# Side-chain changes in a minibinder for tobacco glutathione S-transferase APIC

The target is the GST C-terminal domain of glutathione S-transferase APIC from Nicotiana tabacum.

Target sequence: DPKKMPIMSVWMEVEGQKFEPHASKLTWELGIKPIIGMTTDDDAVKESEVQLSKVLDIYETRLAESKYLGGDSFTLVDLHHIPNIYYLMSTKVKEVFDSRPRVSAWCADILARPAWVKGLEKLQK

Starting binder sequence: MSWIERAKKKGIYEETKSIAFEEFLELAEETEEFRSGNASKEIVDRRAFQFLLFFVILKIKQLQ

Modelled complex:
């Protein structure tokens, strides 16, 4: 469907240029740094939370009009969010997602995908 | 040394790589743009690697 490709391209850009950099910075500061013995930069965390919140406000509006970010079915746009969202849901940043009802439901939907869950289960063994 | 190199030393990386890529591909196959060959190869490859890095992070956390 030629109309779906431009829409997906827009949201792919939003994910890659707005969501991913701020979410990955938070994962680095809150998740990776402690594992490798580095100190979290609290100011970077606060700034990244502010920026992520702005992105999620945009997502909250979009998800009022669309079941998924790219349209009415799961797409690569949604898939690209899964790793950062999964990790950040285990941190204080969870509040940023859960305070937005449509974002929260969308997160639950994409994190419940059987292939993602299967991967997590295999990792536990 | 980097945390990736540490994971490779312990054998974590290869097992985790297999799991991460298998499940990434299963997820991608749910999407029409991947099945139809319309997804950017560069973007897909970069995101598959990101899945791997996250699975390695998660595995390291389990072992600590």
């Amino acid at each position: 469907d030629p109309k779906k490709m431009p829409i997906m391209s827009v949201w792919m850009e939003v994910e890659g240029q707005k969501f991913e950099p701020h979410a990955s910075k938070l994962t680095w500061e809150l998740g990776i740094k402690p594992i490798i013995g580095m100190t979290t930069d609290d100011d970077a965390v606060k700034e990244s939370e502010v920026q992520l919140s702005k992105v999620l406000d945009i997502y909250e509006t979009r998800l009022a009009e669309s079941k998924y970010l790219g349209g009415d079915s799961f797409t690569l746009v949604d898939l690209h969010h899964i790793p950062n969202i999964y990790y950040l849901m285990s941190t204080k940043v969870k509040e940023v997602f859960d305070s937005r009802p449509r974002v929260s439901a969308w997160c639950a939907d994409i994190l419940a995908r059987p292939a993602w869950v299967k991967g997590l289960e295999k990792l536990q063994k | 040394m980097s945390w990736i190199e540490r994971a490779k030393k312990k054998g974590i990386y290869e097992e985790t790589k297999s799991i991460a890529f298998e499940e990434f591909l299963e997820l991608a196959e749910e999407t029409e743009e991947f099945r139809s060959g319309n997804a950017s190869k560069e973007i897909v490859d970069r995101r598959a690697f990101q899945f791997l890095l996250f699975f390695v992070i998660l595995k390291i956390k389990q072992l600590q």

All structures and outcomes here come from computational prediction, and none is measured in an experiment.

Step 1. Problem: What happens when V44W puts a bulky tryptophan on the binder's fourth helix? Solution: Predicted binding is sharply reduced. Binder V44 only grazes target L76, whereas tryptophan rests against it. Elsewhere, some hydrogen bonds appear, but binder W3, T16 and I19 lose their respective contacts with target I36, L123 and G119. The large ring may gain its local contact by shifting how the whole binder sits.

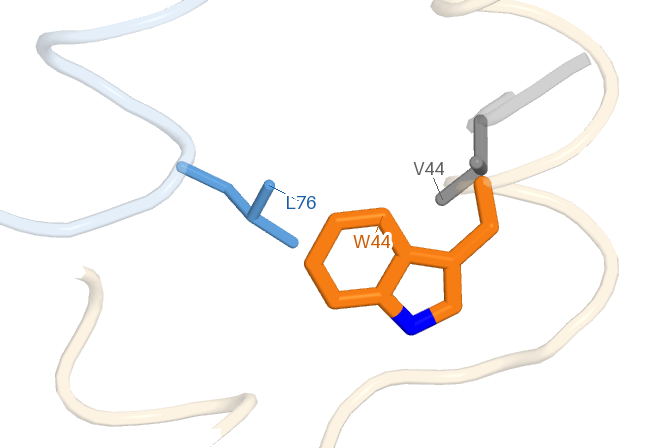
V44W beside target L76, with the old side chain in gray, the new one in orange and target residues in blue. Only one of the repeated predictions is pictured each time, with dashes for its possible hydrogen bonds; only those that persist from model to model count as bonds in the text.

Step 2. Problem: How does a smaller enlargement at the same position, V44L, compare with the start? Solution: It too is strongly disfavored by the calculation. Leucine makes as little contact with target L76 as valine does, and binder Q50 loses its hydrogen bond to target E20. These changes hardly explain so large a drop, though both substitutions suggest that position 44 suits a compact side chain.

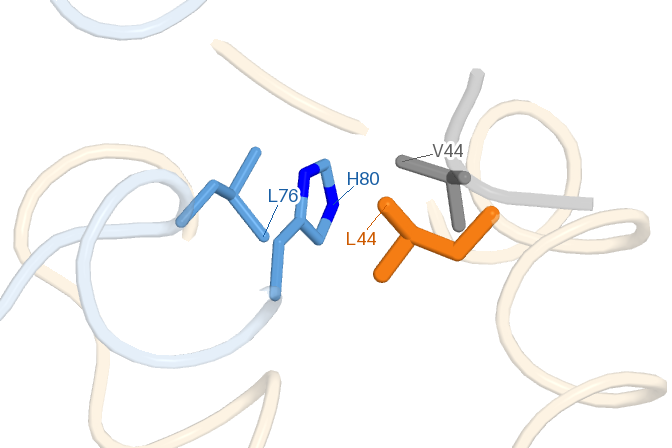
V44L with target L76 and H80.

Step 3. Problem: What does F24M do by exchanging a ring on binder helix 2 for a flexible chain? Solution: The variant is predicted to bind far more weakly, so the start remains the running best. Binder F24 lies against target L79, while methionine finds no lasting partner on the target. Both residues are hydrophobic, which suggests that the shape and rigidity of the ring matter here.

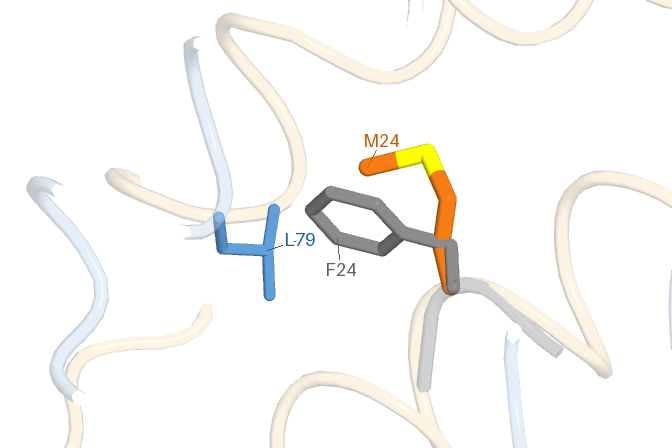
F24M next to target L79.

Step 4. Problem: What if F24Y adds a hydroxyl to that ring instead? Solution: The mutation is predicted to boost binding and enters the running best. Binder Y24 keeps the contact with target L79 and also reaches target H80, both touching it and forming a hydrogen bond. Tyrosine plausibly suits this spot because it offers a nonpolar face to the leucine and a polar tip to the histidine. Nearby binder contacts also rearrange, so the hydrogen bond may not be the only cause.

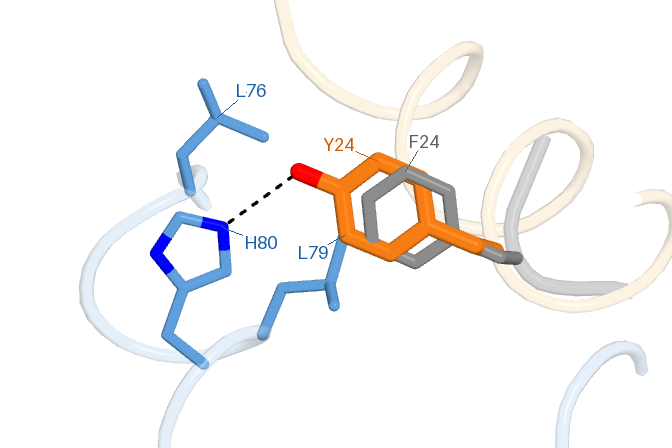
F24Y among target L76, L79 and H80.

Step 5. Problem: How does the neighboring mutation E23T, from a long acid to a short neutral residue, fare? Solution: Predicted binding is improved, and T23 is carried forward with Y24. Threonine gives up the glutamate's hydrogen bonds to the backbone of target W116 and G119 but still nestles against both residues. Binder T16, I19 and L27 gain contacts with target L123, G119 and I82, respectively. A smaller, uncharged side chain probably lets helix 2 settle more snugly over the target glycine.

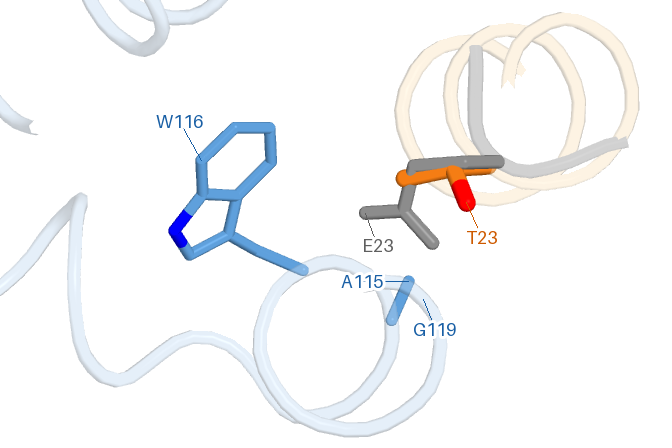
E23T facing target A115, W116 and G119.

Step 6. Problem: What is the effect of E30S, further along binder helix 2? Solution: Predicted binding is essentially unchanged, and E30 stays. The glutamate leans on target F74 and forms a salt bridge with target R113, whereas serine merely brushes F74. That charge pair seems to add little, as is common when water competes for charged groups.

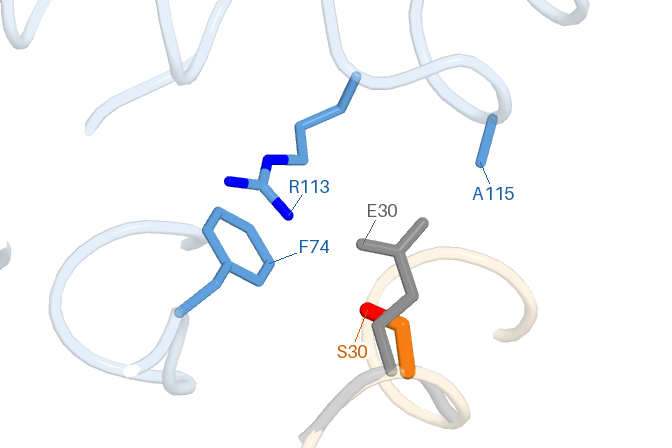
E30S near target F74, R113 and A115.

Step 7. Problem: What comes of pairing W3L on binder helix 1 with I57F on helix 4? Solution: The pair is favored by the calculation, and both mutations join the running best. Binder W3 has no persistent target contact by this stage, but leucine meets target I32. Binder I57 touches only target I32, while phenylalanine spreads across target T27, G31, I32, I35 and Y87. Fuller coverage of this largely nonpolar patch is a likely reason, although neither mutation is tested alone.

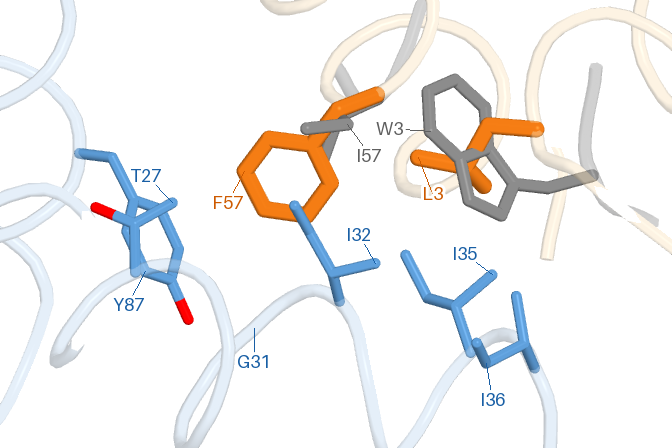
W3L and I57F with target T27, G31, I32, I35, I36 and Y87.

Step 8. Problem: How do Q50N and F57L, two smaller side chains on binder helix 4, compare with the running best? Solution: The calculation finds little difference, and neither is kept. Binder position 50 trades a marginal contact with target E20 for one with target P83. Binder L57 retains only target I32 and Y87, but binder L3 and R6 now reach target I35, which may compensate for the missing ring.

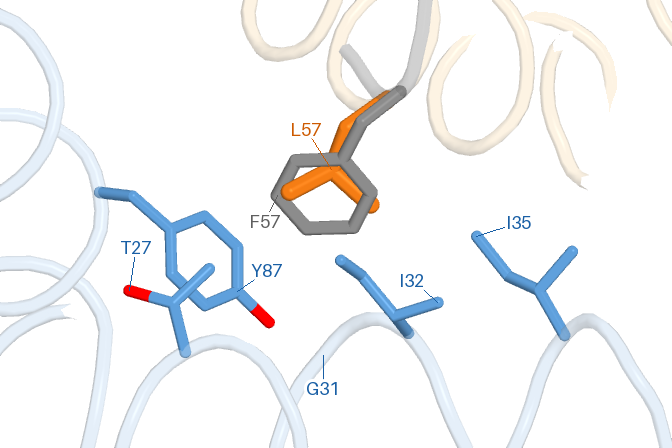
F57L against target T27, G31, I32, I35 and Y87.

Step 9. Problem: What follows when L27Y places an aromatic ring on binder helix 2? Solution: The mutation is predicted to diminish binding, so L27 stays. The leucine sits among target L79, I82, R113, A115 and W116. Tyrosine keeps these neighbors, adds target F74 and forms a hydrogen bond to the backbone of target I110. The contacts alone do not explain the loss, but the ring may crowd the site, or its hydroxyl may be costly to bury.

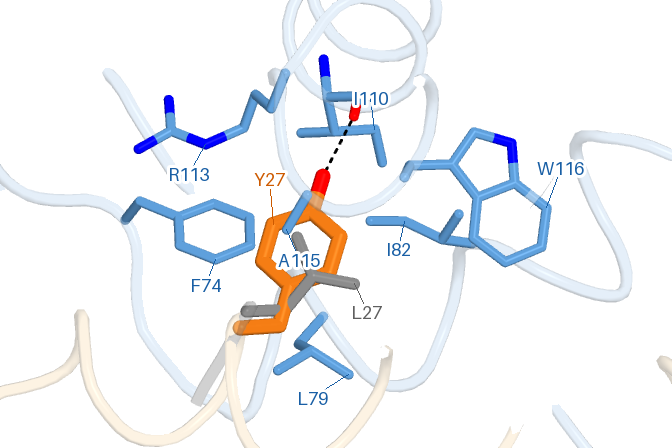
L27Y surrounded by target F74, L79, I82, I110, R113, A115 and W116.

Step 10. Problem: Does Q64D, an acidic side chain at the binder's C-terminus, make a difference? Solution: It is computed to be about neutral and is set aside. Binder Q64 rests on target I35, which the shorter aspartate scarcely reaches. Chain ends are often mobile, so this contact may be worth little.

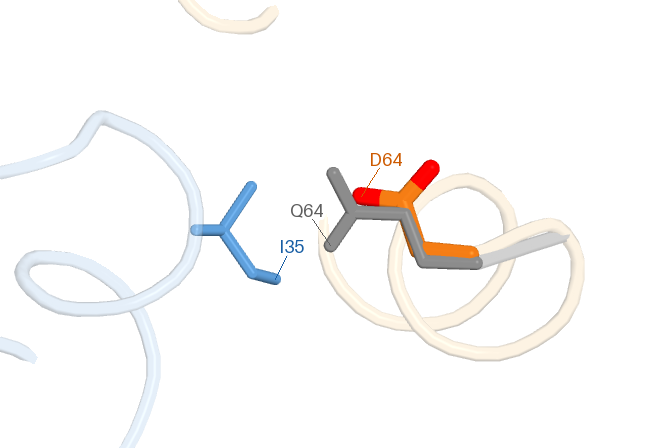
Q64D beside target I35.

Step 11. Problem: What about I60H, near the end of binder helix 4? Solution: Predicted binding holds level, and the running best keeps I60. Histidine makes fuller contact with target I35 than isoleucine does. Binder L3 also gains that partner while binder Q64 loses it, so the packing around I35 appears to be redistributed without net benefit.

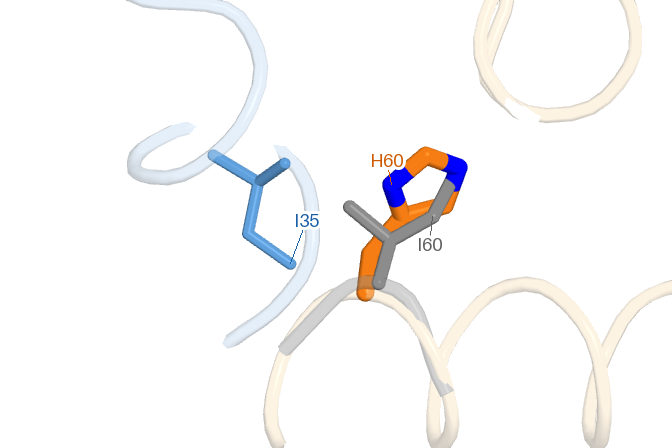
I60H alongside target I35.

Step 12. Problem: How does T16V, which replaces a hydroxyl with a methyl on binder helix 2, affect the design? Solution: The variant is predicted to bind about as tightly, and T16 remains. Threonine only skims target L123 in the running best, while valine sits against it. The nonpolar match is chemically sensible but perhaps too small to register.

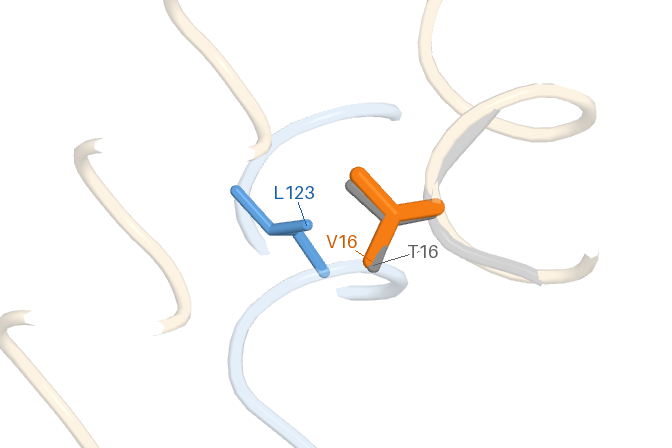
T16V near target L123.

Step 13. Problem: What results from R6K on binder helix 1 together with R47K on helix 4? Solution: Predicted binding is about the same, so both arginines stay. Either residue at binder position 6 touches target I36. Binder K47 preserves the salt bridge to target E15 and the contact with target H80, but loses the hydrogen bond to the H80 backbone. A long, positively charged side chain may be sufficient here.

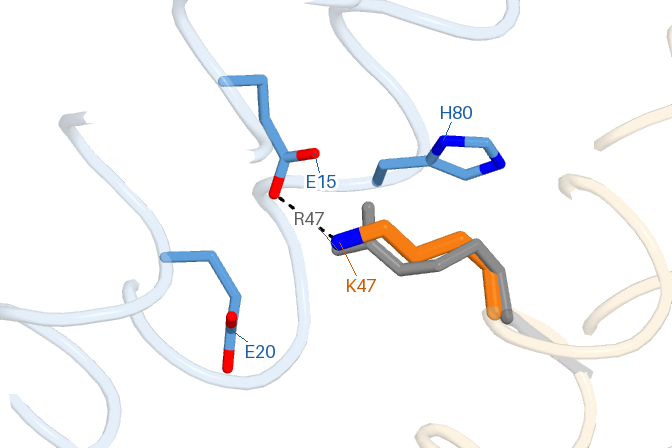
R47K with target E15, E20 and H80.

Step 14. Problem: What do E22L on binder helix 2 and F55V on helix 4 do together? Solution: The calculation shows no clear preference, and the running best stands. Binder L22 cannot form the glutamate's salt bridge with target K122. Binder V55 keeps target L123 but loses target W116, while binder L58 switches from L123 to W116. Neighboring hydrophobic residues may be covering for one another.

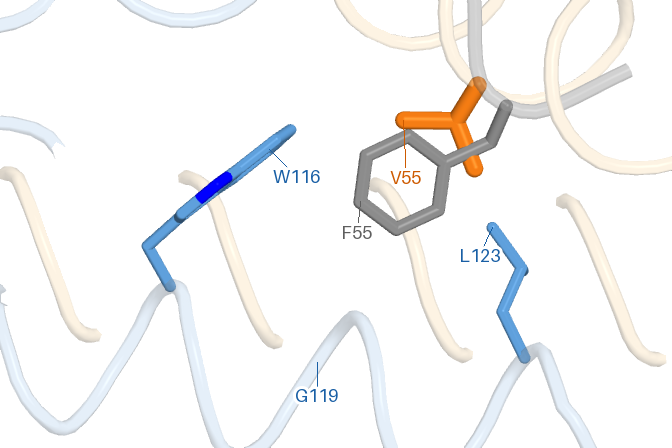
F55V facing target W116, G119 and L123.

Step 15. Problem: How does the binder respond when R47K is combined with R6Y? Solution: Predicted binding is again effectively unchanged, and neither mutation is adopted. Tyrosine at binder position 6 loses target I36 and finds no stable replacement. Binder K47 still pairs with target E15 and lies against target H80. Taken with step 13, this suggests that the contact from position 6 is dispensable.

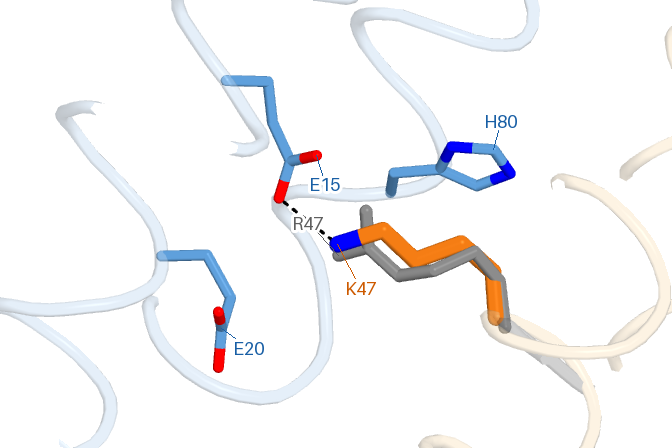
R47K shown near target E15, E20 and H80.

Step 16. Problem: Where do F55Y and F57I, both on binder helix 4, leave the design? Solution: They are computed to be roughly neutral together, and both phenylalanines stay. Binder Y55 adds target G119 and L120 to the existing contacts with W116 and L123. Binder I57 covers less than the ring does, keeping just target I32 and Y87, while binder L3, R6 and I60 pick up target I35. Gains and losses may cancel, but the pair does not separate them.

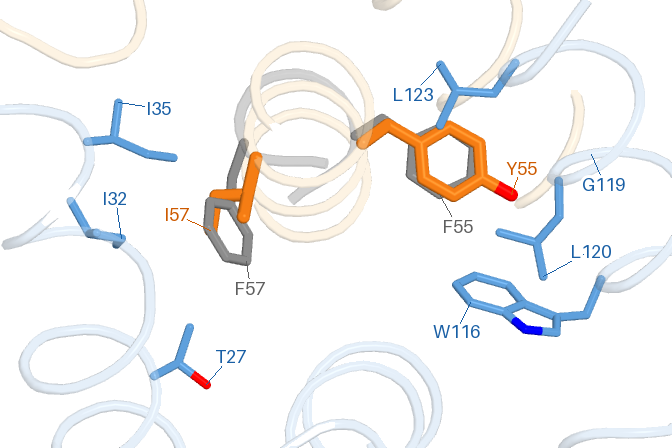
F55Y and F57I with target T27, I32, I35, W116, G119, L120 and L123.

Step 17. Problem: What happens when E26K reverses a charge on binder helix 2? Solution: Predicted binding stays much the same, and E26 is retained. The salt bridge to target K118 disappears, and the lysine makes only glancing contact with target A115. As at binder position 30, the charge pair appears to contribute little.

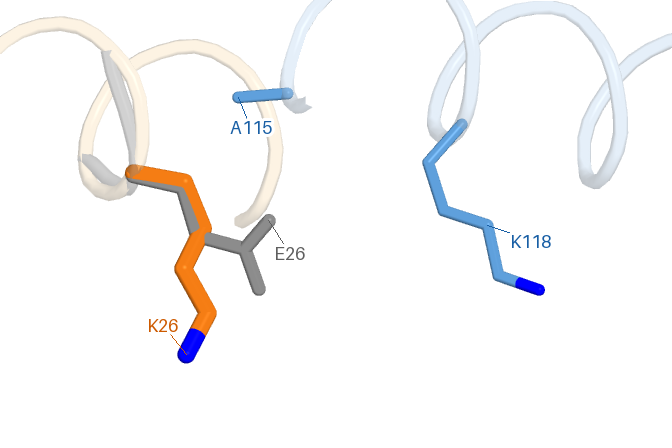
E26K beside target A115 and K118.

The best design overall is the one from step 7, which carries W3L, E23T, F24Y and I57F. It is predicted to bind far more tightly than the start, and its interface is modelled with confidence.

Final binder sequence: MSLIERAKKKGIYEETKSIAFETYLELAEETEEFRSGNASKEIVDRRAFQFLLFFVFLKIKQLQ

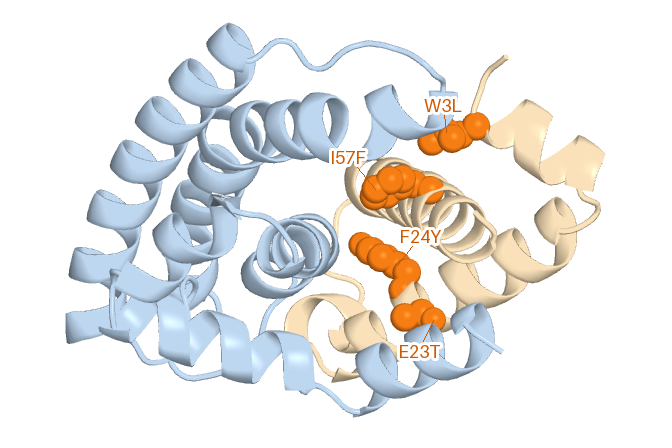
The final complex, with the target in pale blue, the binder in pale orange and the side chains that differ from the start as orange spheres.

The predictions favor a binder that lays two closely fitting helices on the target's nonpolar surface. On helix 2, they prefer a small neutral residue such as T23 over target W116 and G119, a tyrosine at 24 to meet both target L79 and H80, and a leucine at 27 among target L79, I82 and W116.

On helix 4, binder F51, F54 and L58 cover the surface around target P83, Y86 and Y87, although no step tests them. Binder F55 lies on target W116 and L123, and either arginine or lysine at binder position 47 pairs with target E15. Binder L3 and F57 are favored together near target I32, while smaller hydrophobic residues at 57 are tolerated alongside other mutations.

The calculations argue against enlarging binder V44, replacing the ring at 24 with methionine, or putting tyrosine at 27. They are largely indifferent to the changes tried at the binder's C-terminus and at the salt bridges from positions 22, 26 and 30. For this target, predicted binding seems to depend more on how well a few side chains fit than on adding contacts.